# Mutations in an antibody Fv modelled against a bacterial 4Fe-4S ferredoxin-type domain-containing protein

The target was a bacterial 4Fe-4S ferredoxin-type domain-containing protein, with the sequence: MEPSEKGKGTWEGVPREEIPWFPHILDDLCDGCEACVKFCSFGVYEYDERTNKVKVANPFNCVVRCSGCAAKCEPKAIVFPPLEILETFRKR

The starting Fv, with its heavy chain (HC) and light chain (LC) each numbered sequentially, was: VH: EVKLLESGGGLVQPGGSQKLSCAASGFTEKKGVMSWVRQAPGKGLEWIGEISIHQGKLNYTPSLKDKFIISRDNAKNTLYLQMSKVRSEDTALYYCARYHKPENIYWGQGTTLTVSS VL: DIVMTQAAFSNPVTLGTSASISCRSSKSVVDSSGNTQLYWYLQKPGQSPQLLIYQASNRASGVPDRFSSSGSGTDFTLRISRVEAEDVGVYYCAQHLELPITFGGGTKLEIK

Here is the predicted structure of the unmutated complex.
């Protein structure tokens, strides 16, 4: 997965920051195992040792359509928006 | 049984330095934060700062950041508070606290620092 | 910094009756996941603080069910039913939403 470049990143002609594609953490399910932090090379996640939970610290570092980290989360605490939202952001 | 034991308090002159310790024992969890909280005589609780056990991340109350240095010796499971240029308002009971999860918050018995007037 | 406000004293209570202790934060202490980061501590005379309530409504291990807490994002109440002599002490609320962690000034529970 290649990251979007900050300030110049686009997805099909739309600025990355206008596209709400990023993971959401179900806090009640997260067990703090950090698998997602280790898997994601784009720095989307940060582990908070105070709470023993992961947070989405940099949501726009997430690559549009990427959701591979969800498979690495054994408690299934990571959810993504449905792919259909991307049709509303495509430039025509 | 988990235990936190503070030491290193005592009498110190204004402008002096002191190093407090907190020895942790009985904890099986290797993650979490350890913090210092103080309580001046007859007063409430004041959070000083913390260090994360695994990640080593430091955070301080901003007004205290230039006077206090928090560190940890991982091999000894010991938290430290190095204080410099102490003043009379630093007279307090200094507690060590540790937690990893919201439900698991532990406090030591405290050690008293007295800054002579 | 989030300011936590408590009255310094509760009304003295008769043993076996109920007591309520209020706490107000200067801003909401609800995090982005919907967890309310409000904690209650009891400091008994001559002792260190001990955790009573975490995340606004959950009793810590070993805390009797006569302790309960309720509230919104800024206004919170600790309720003690059937007050016992061992409940005497100072009750602190604290927010753990933002650093620095901040405590209320403490509310002293007194028995008639």
């Amino acid at each position: 997965m290649e990251p979007s470049e900050k300030g110049k990143g686009t997805w099909e002609g739309v600025p990355r920051e206008e596209i709400p594609w990023f993971p959401h953490i179900l806090d009640d399910l997260c067990d703090g195992c950090e698998a997602c932090v280790k898997f994601c090379s784009f720095g989307v996640y940060e582990y908070d040792e105070r709470t023993n939970k992961v947070k989405v610290a940099n949501p726009f570092n997430c690559v549009v359509r990427c959701s591979g980290c969800a498979a690495k989360c054994e408690p299934k605490a990571i959810v993504f928006p449905p792919l259909e939202i991307l049709e509303t952001f495509r430039k025509r | 049984e988990v235990k936190l034991l503070e030491s290193g308090g005592g009498l110190v002159q204004p402008g002096g330095s002191q190093k407090l310790s907190c020895a942790a024992s009985g904890f099986t969890e290797k993650k979490g934060v350890m913090s210092w909280v103080r309580q001046a005589p007859g007063k409430g609780l004041e959070w000083i700062g913390e260090i994360s056990i695994h990640q080593g991340k430091l955070n301080y109350t901003p007004s205290l950041k230039d006077k206090f240095i928090i560190s940890r010796d991982n091999a000894k499971n010991t938290l430290y508070l190095q204080m410099s240029k102490v003043r009379s308002e630093d007279t307090a009971l200094y507690y060590c606290a540790r937690y990893h999860k919201p439900e698991n918050i532990y406090w030591g018995q405290g050690t008293t620092l007295t800054v002579s007037s | 910094d989030i300011v936590m406000t408590q009255a310094a004293f509760s009304n003295p209570v008769t043993l076996g009756t109920s007591a309520s202790i209020s706490c107000r934060s200067s801003k909401s202490v609800v995090d982005s996941s919907g967890n309310t980061q409000l904690y209650w501590y009891l400091q008994k005379p001559g002792q260190s603080p001990q955790l009573l309530i975490y995340q606004a409504s959950n009793r810590a291990s070993g805390v009797p069910d006569r302790f309960s807490s309720s509230g919104s994002g800024t206004d919170f109440t600790l309720r003690i039913s059937r007050v016992e002599a061992e409940d005497v002490g100072v009750y602190y609320c604290a927010q753990h939403l933002e650093l620095p962690i901040t405590f209320g000034g403490g509310t002293k529970l007194e028995i008639k």

All structures and binding outcomes described here were computed, and none was tested by experiment.

1. Mutating HC Lys31 to Ile and Gly32 to Phe in CDR-H1, together with Pro102 to Leu in CDR-H3, was predicted to impair binding. Neither this design nor the starting Fv could be placed reliably on the target, so contacts could not explain the decline. The starting Fv remained the template, the best design so far on which further mutations were made.

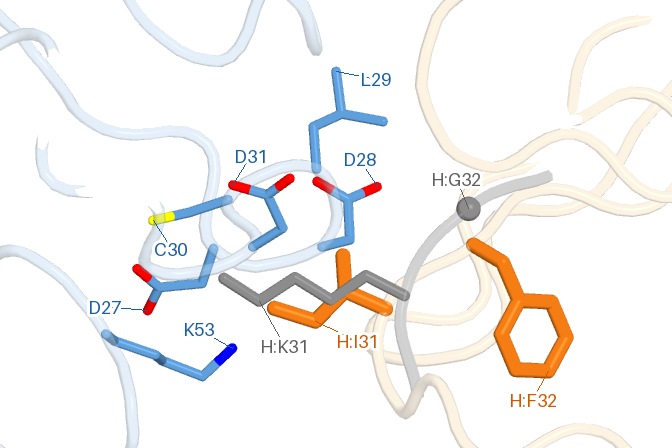
HC Lys31 to Ile and Gly32 to Phe near target Asp27, Asp28, Leu29, Cys30, Asp31 and Lys53, with the old binder laid onto the new pose (old side chains gray, new ones orange, target residues blue). Dashes in these pictures mark polar contacts in a single prediction; the discussion ignores those that don't recur across predictions.

2. LC Asn35 to Lys, in CDR-L1, left predicted binding about the same. The asparagine had no dependable position against the target, and the lysine only grazed target Asp28. Their charges were complementary, but so marginal a contact apparently added little, and the mutation was set aside.

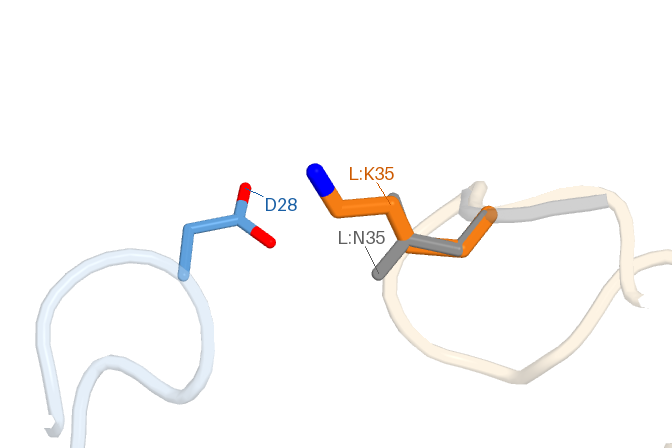
LC Asn35 to Lys beside target Asp28, with the old binder laid onto the new pose.

3. With LC Ala56 to Leu, in CDR-L2, predicted binding was essentially unchanged. The binding mode was uncertain with either residue, leaving no evidence that the larger hydrophobic side chain reached the target. The template stayed as it was.

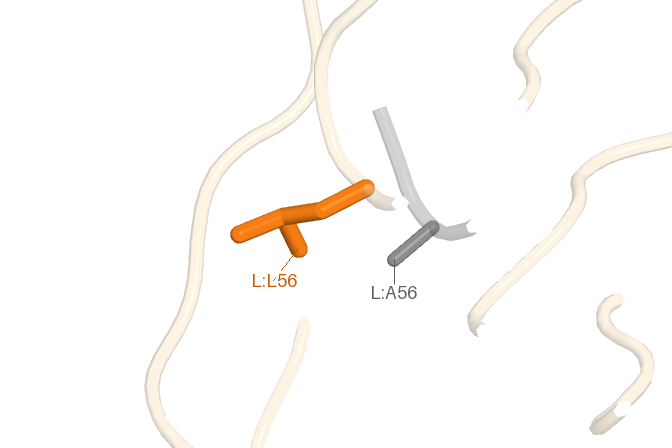
LC Ala56 to Leu, with no target residue close enough to be drawn.

4. A design combining HC Lys31 to Ser, Gly32 to Tyr and, in CDR-H3, Tyr99 to Trp was predicted to bind more weakly. It had no reliable pose to explain this and was discarded. Like design 1, it removed the charge at HC position 31 and put an aromatic ring at position 32, although neither design isolated those changes.

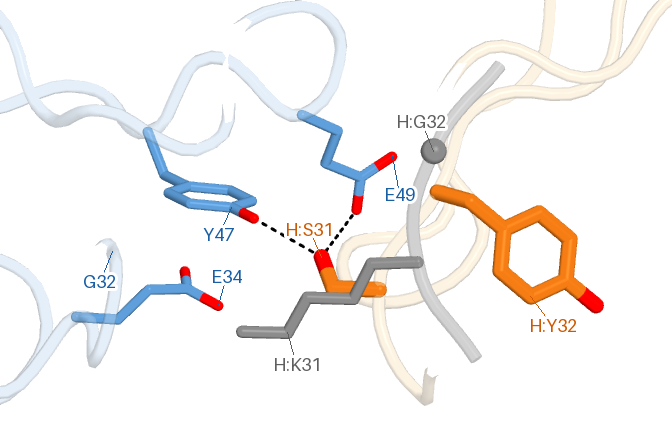
HC Lys31 to Ser and Gly32 to Tyr, shown with target Gly32, Glu34, Tyr47 and Glu49.

5. HC His54 to Tyr, in CDR-H2, made no appreciable difference to predicted binding. Exchanging one polar aromatic side chain for another left the placement of the Fv unresolved, and the histidine was retained.

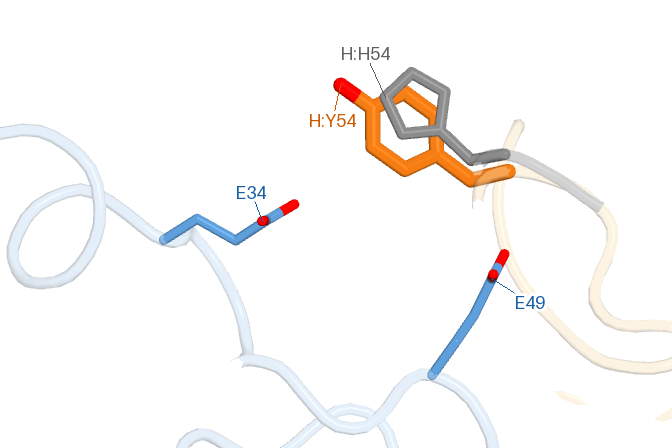
HC His54 to Tyr, shown with target Glu34 and Glu49.

6. LC Asn35 to Asp was also predicted to be neutral for binding. It added a negative charge with little change in shape, but yielded no trustworthy contacts. Neither charge at this position had helped the starting Fv, which remained the template.

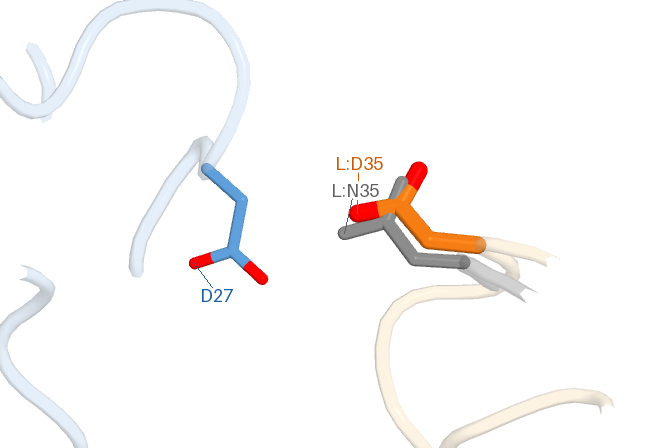
LC Asn35 to Asp, shown with target Asp27.

7. After HC Tyr99 to Leu, predicted binding stayed at about the same level. Replacing the ring with a smaller aliphatic group did not settle the Fv on the target, and the mutation was not kept.

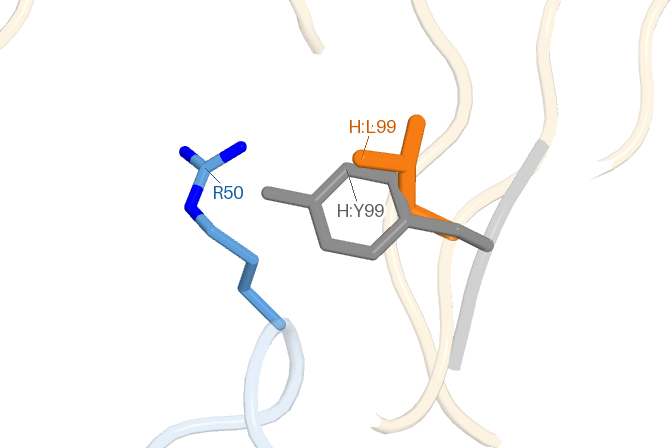
HC Tyr99 to Leu, shown with target Arg50.

8. HC His54 to Arg, HC Tyr99 to Glu and LC Ser33 to Asn were together predicted to improve binding. Where the template had lacked a credible pose, this design had a defined interface. HC Arg54 formed salt bridges with target Glu34 and Glu49, while HC Glu99 packed against target Arg50 and paired with its charge. In CDR-L1, LC Asn33 lay against target Ile25 and Lys55 and hydrogen-bonded to Asp27 and the backbone of Val54. Matching charges to the target's loops while adding hydrogen bonds nearby plausibly explained the gain, though no single mutation could be credited. All three were carried into the new template.

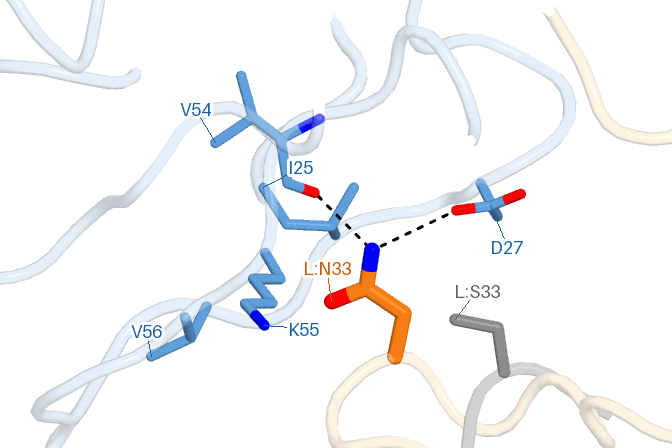
LC Ser33 to Asn among target Ile25, Asp27, Val54, Lys55 and Val56.

9. Mutating HC Gly32 to Ala, HC Arg54 to Asn and LC Ser32 to Ala was predicted to diminish binding sharply. In the template, the backbone of HC Gly32 hydrogen-bonded to target Glu49, HC Arg54 paired with target Glu34 and Glu49, and LC Ser32 hydrogen-bonded to the backbone of target Val56. The new design could no longer be positioned with confidence and was rejected. The lost charge, the lost hydroxyl or a less flexible CDR-H1 backbone could each have contributed.

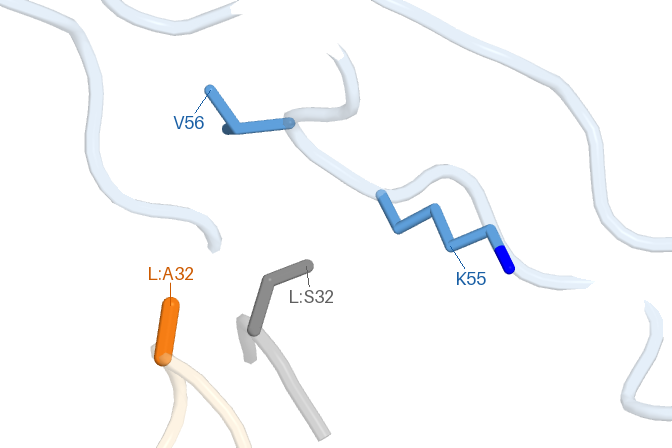
LC Ser32 to Ala beside target Lys55 and Val56.

10. HC His100 to Trp, in CDR-H3, had little effect on predicted binding. Both rings rested against target Asn52. Elsewhere, HC Lys31 and Ser52 gained contacts with target Glu49 and HC Val33 met target Arg50, but HC Arg54 lost its salt bridge to Glu49. The larger ring seemed to redistribute contacts without net benefit, and the template was unchanged.

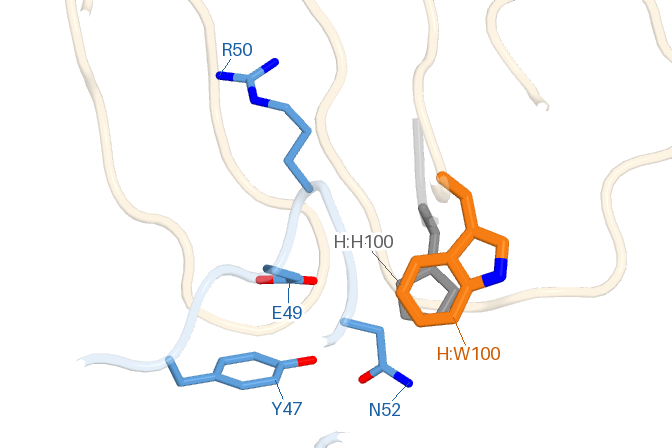
HC His100 to Trp, shown with target Tyr47, Glu49, Arg50 and Asn52.

11. For HC Glu50 to Thr, in CDR-H2, the prediction was of roughly equal binding. The glutamate had formed a salt bridge with target Arg50, whereas the shorter, neutral threonine made no lasting contact. The salt bridges from HC Glu99 to target Arg50 and from HC Arg54 to target Glu49 also disappeared. New contacts may have compensated: HC Val33 packed against target Arg50, the LC His96 backbone hydrogen-bonded to it, and HC His100 bonded backbone to backbone with target Asn52. HC Glu50 was retained.

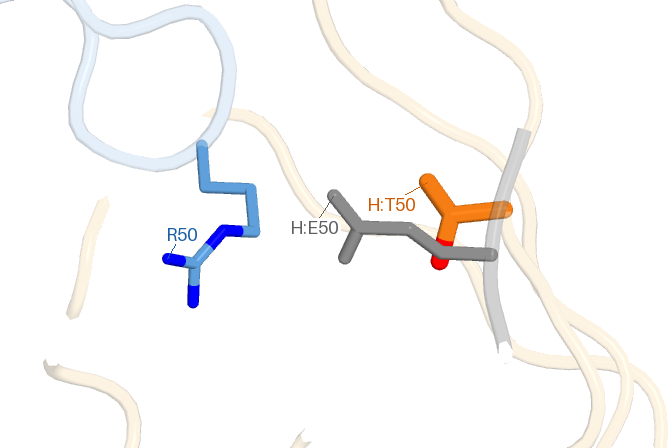
HC Glu50 to Thr beside target Arg50.

12. The design carrying HC Ser52 to Asn, in CDR-H2, was predicted to bind more tightly. Serine had only packed against target Glu49, while asparagine kept that contact and added a hydrogen bond, probably because its amide reached further. HC Lys31 also gained a salt bridge with target Glu34 and packing against Tyr47, and HC Val33 met target Arg50. The bond from LC Ser32 to the target Val56 backbone was lost, suggesting that it was dispensable. This design became the template.

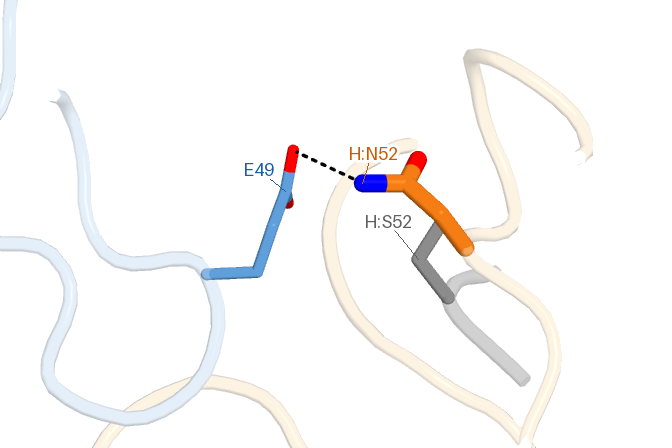
HC Ser52 to Asn beside target Glu49.

13. LC Asn35 to Lys, made on this template, was predicted to boost binding greatly. The asparagine had hydrogen-bonded to target Asp27; the lysine packed along Asp27 and formed a salt bridge with Asp28, a good match for these helical acidic residues. LC Asp31 gained a salt bridge with target Lys55, and HC His100 traded hydrogen bonds to target Tyr47 and Asn52 for one to the Glu49 backbone. The same mutation had been neutral in design 2, so its value probably depended on other residues holding CDR-L1 in place. It was carried forward.

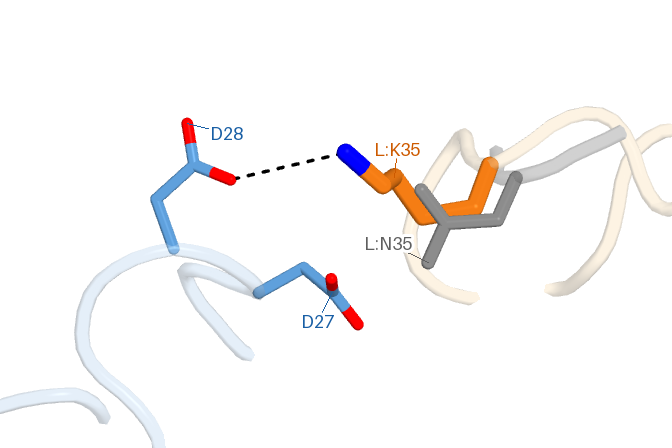
LC Asn35 to Lys beside target Asp27 and Asp28.

14. HC Arg54 to Thr was predicted to impair binding severely. The arginine had bridged target Glu34 and Glu49, which a short, uncharged side chain could not be expected to do, and without it no reliable pose remained. This single mutation pointed to HC Arg54 as an anchor and suggested that its removal could have accounted for design 9. The template kept the arginine.

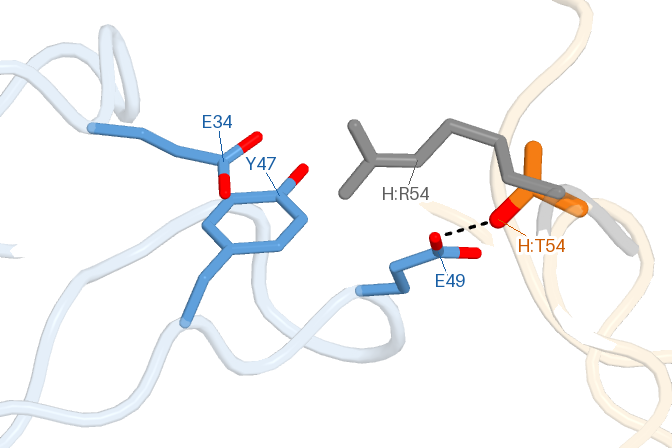
HC Arg54 to Thr, shown with target Glu34, Tyr47 and Glu49.

15. Predicted binding held steady with HC Glu99 to Gln. The glutamine still packed against target Arg50, but replaced the salt bridge with a hydrogen bond to that residue's backbone. HC Arg54 gained packing against target Tyr47, and HC Lys101 lost its packing against target Asn52. A polar side chain of this length apparently sufficed without a charge, but offered no advantage, so HC Glu99 stayed.

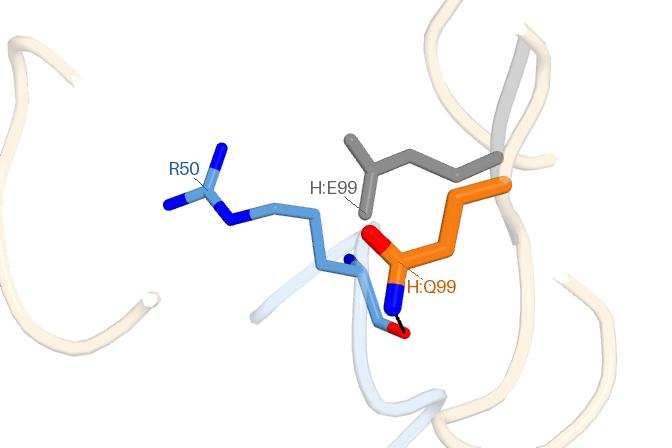
HC Glu99 to Gln beside target Arg50.

16. Combining HC Arg54 to Thr, HC His100 to Trp and LC Ala56 to Leu gave a design predicted to bind far more weakly. In the template, HC Arg54 paired with target Glu34 and Glu49, HC His100 engaged the target's Glu49 backbone and Asn52, and LC Ala56 made no consistent contact. The new design had no dependable placement and was dropped. Losing the arginine was the likeliest cause, since it had sufficed in design 14 and the other mutations had each been neutral on earlier templates.

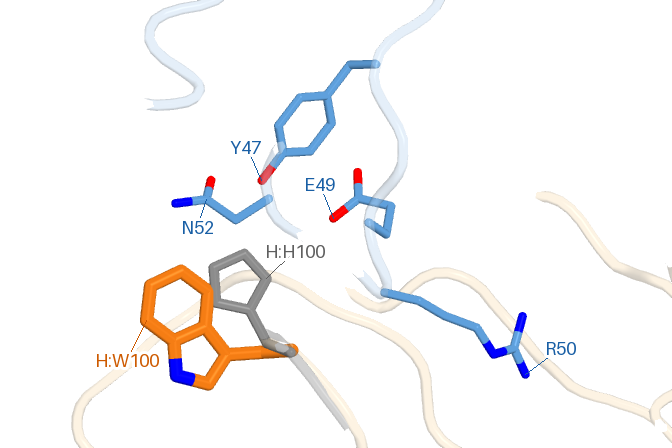
HC His100 to Trp with target Tyr47, Glu49, Arg50 and Asn52, the variant being laid onto the earlier design's pose.

17. LC Ile101 to Met, in CDR-L3, produced no clear change in predicted binding. The isoleucine had packed against target Arg50, while the more flexible methionine made no persistent contact. That packing therefore appeared to contribute little, and the template was left unaltered.

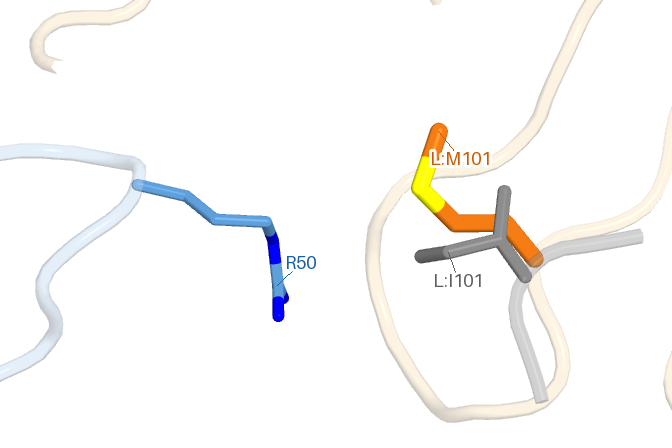
LC Ile101 to Met beside target Arg50.

Design 13 was the best overall and was predicted to bind far more tightly than the starting Fv, with moderate confidence in its modelled interface. It carried HC Ser52 to Asn, His54 to Arg and Tyr99 to Glu, along with LC Ser33 to Asn and Asn35 to Lys.

Its sequence was: VH: EVKLLESGGGLVQPGGSQKLSCAASGFTEKKGVMSWVRQAPGKGLEWIGEINIRQGKLNYTPSLKDKFIISRDNAKNTLYLQMSKVRSEDTALYYCAREHKPENIYWGQGTTLTVSS VL: DIVMTQAAFSNPVTLGTSASISCRSSKSVVDSNGKTQLYWYLQKPGQSPQLLIYQASNRASGVPDRFSSSGSGTDFTLRISRVEAEDVGVYYCAQHLELPITFGGGTKLEIK

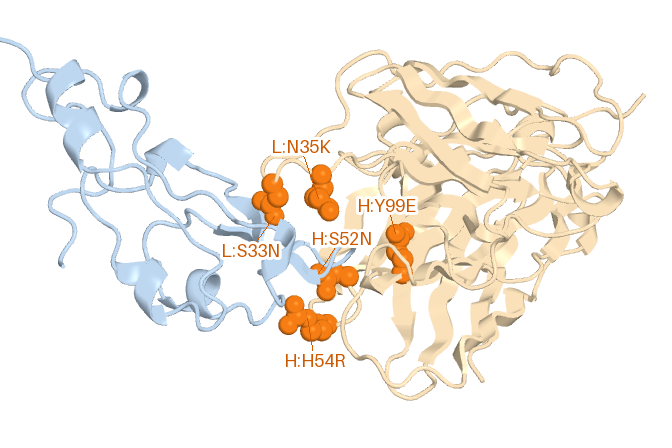
The whole final complex, with the target in pale blue, the binder in pale orange and the side chains that differ from the start as orange spheres.

The predictions favored a polar binder with charges matched to the target. At target Glu34 and Glu49, they called for a long, positive side chain at HC position 54, supported by an amide at HC position 52 and the original HC Lys31 and Gly32. At target Asp27 and Asp28, they favored lysine at LC position 35 once the rest of the interface was established. LC Asn33 supplied hydrogen bonds nearby, though it was never tested alone, and LC Asp31 paired with target Lys55. Target Arg50 was more tolerant: it paired with HC Glu50 and Glu99, but either could be replaced singly by a neutral polar residue at little predicted cost.

The clearest change to avoid was a short, neutral residue in place of HC Arg54. Every design that replaced HC Gly32 also fared worse, although always alongside other mutations, and added hydrophobic bulk at HC position 100 or LC position 56 brought no predicted gain.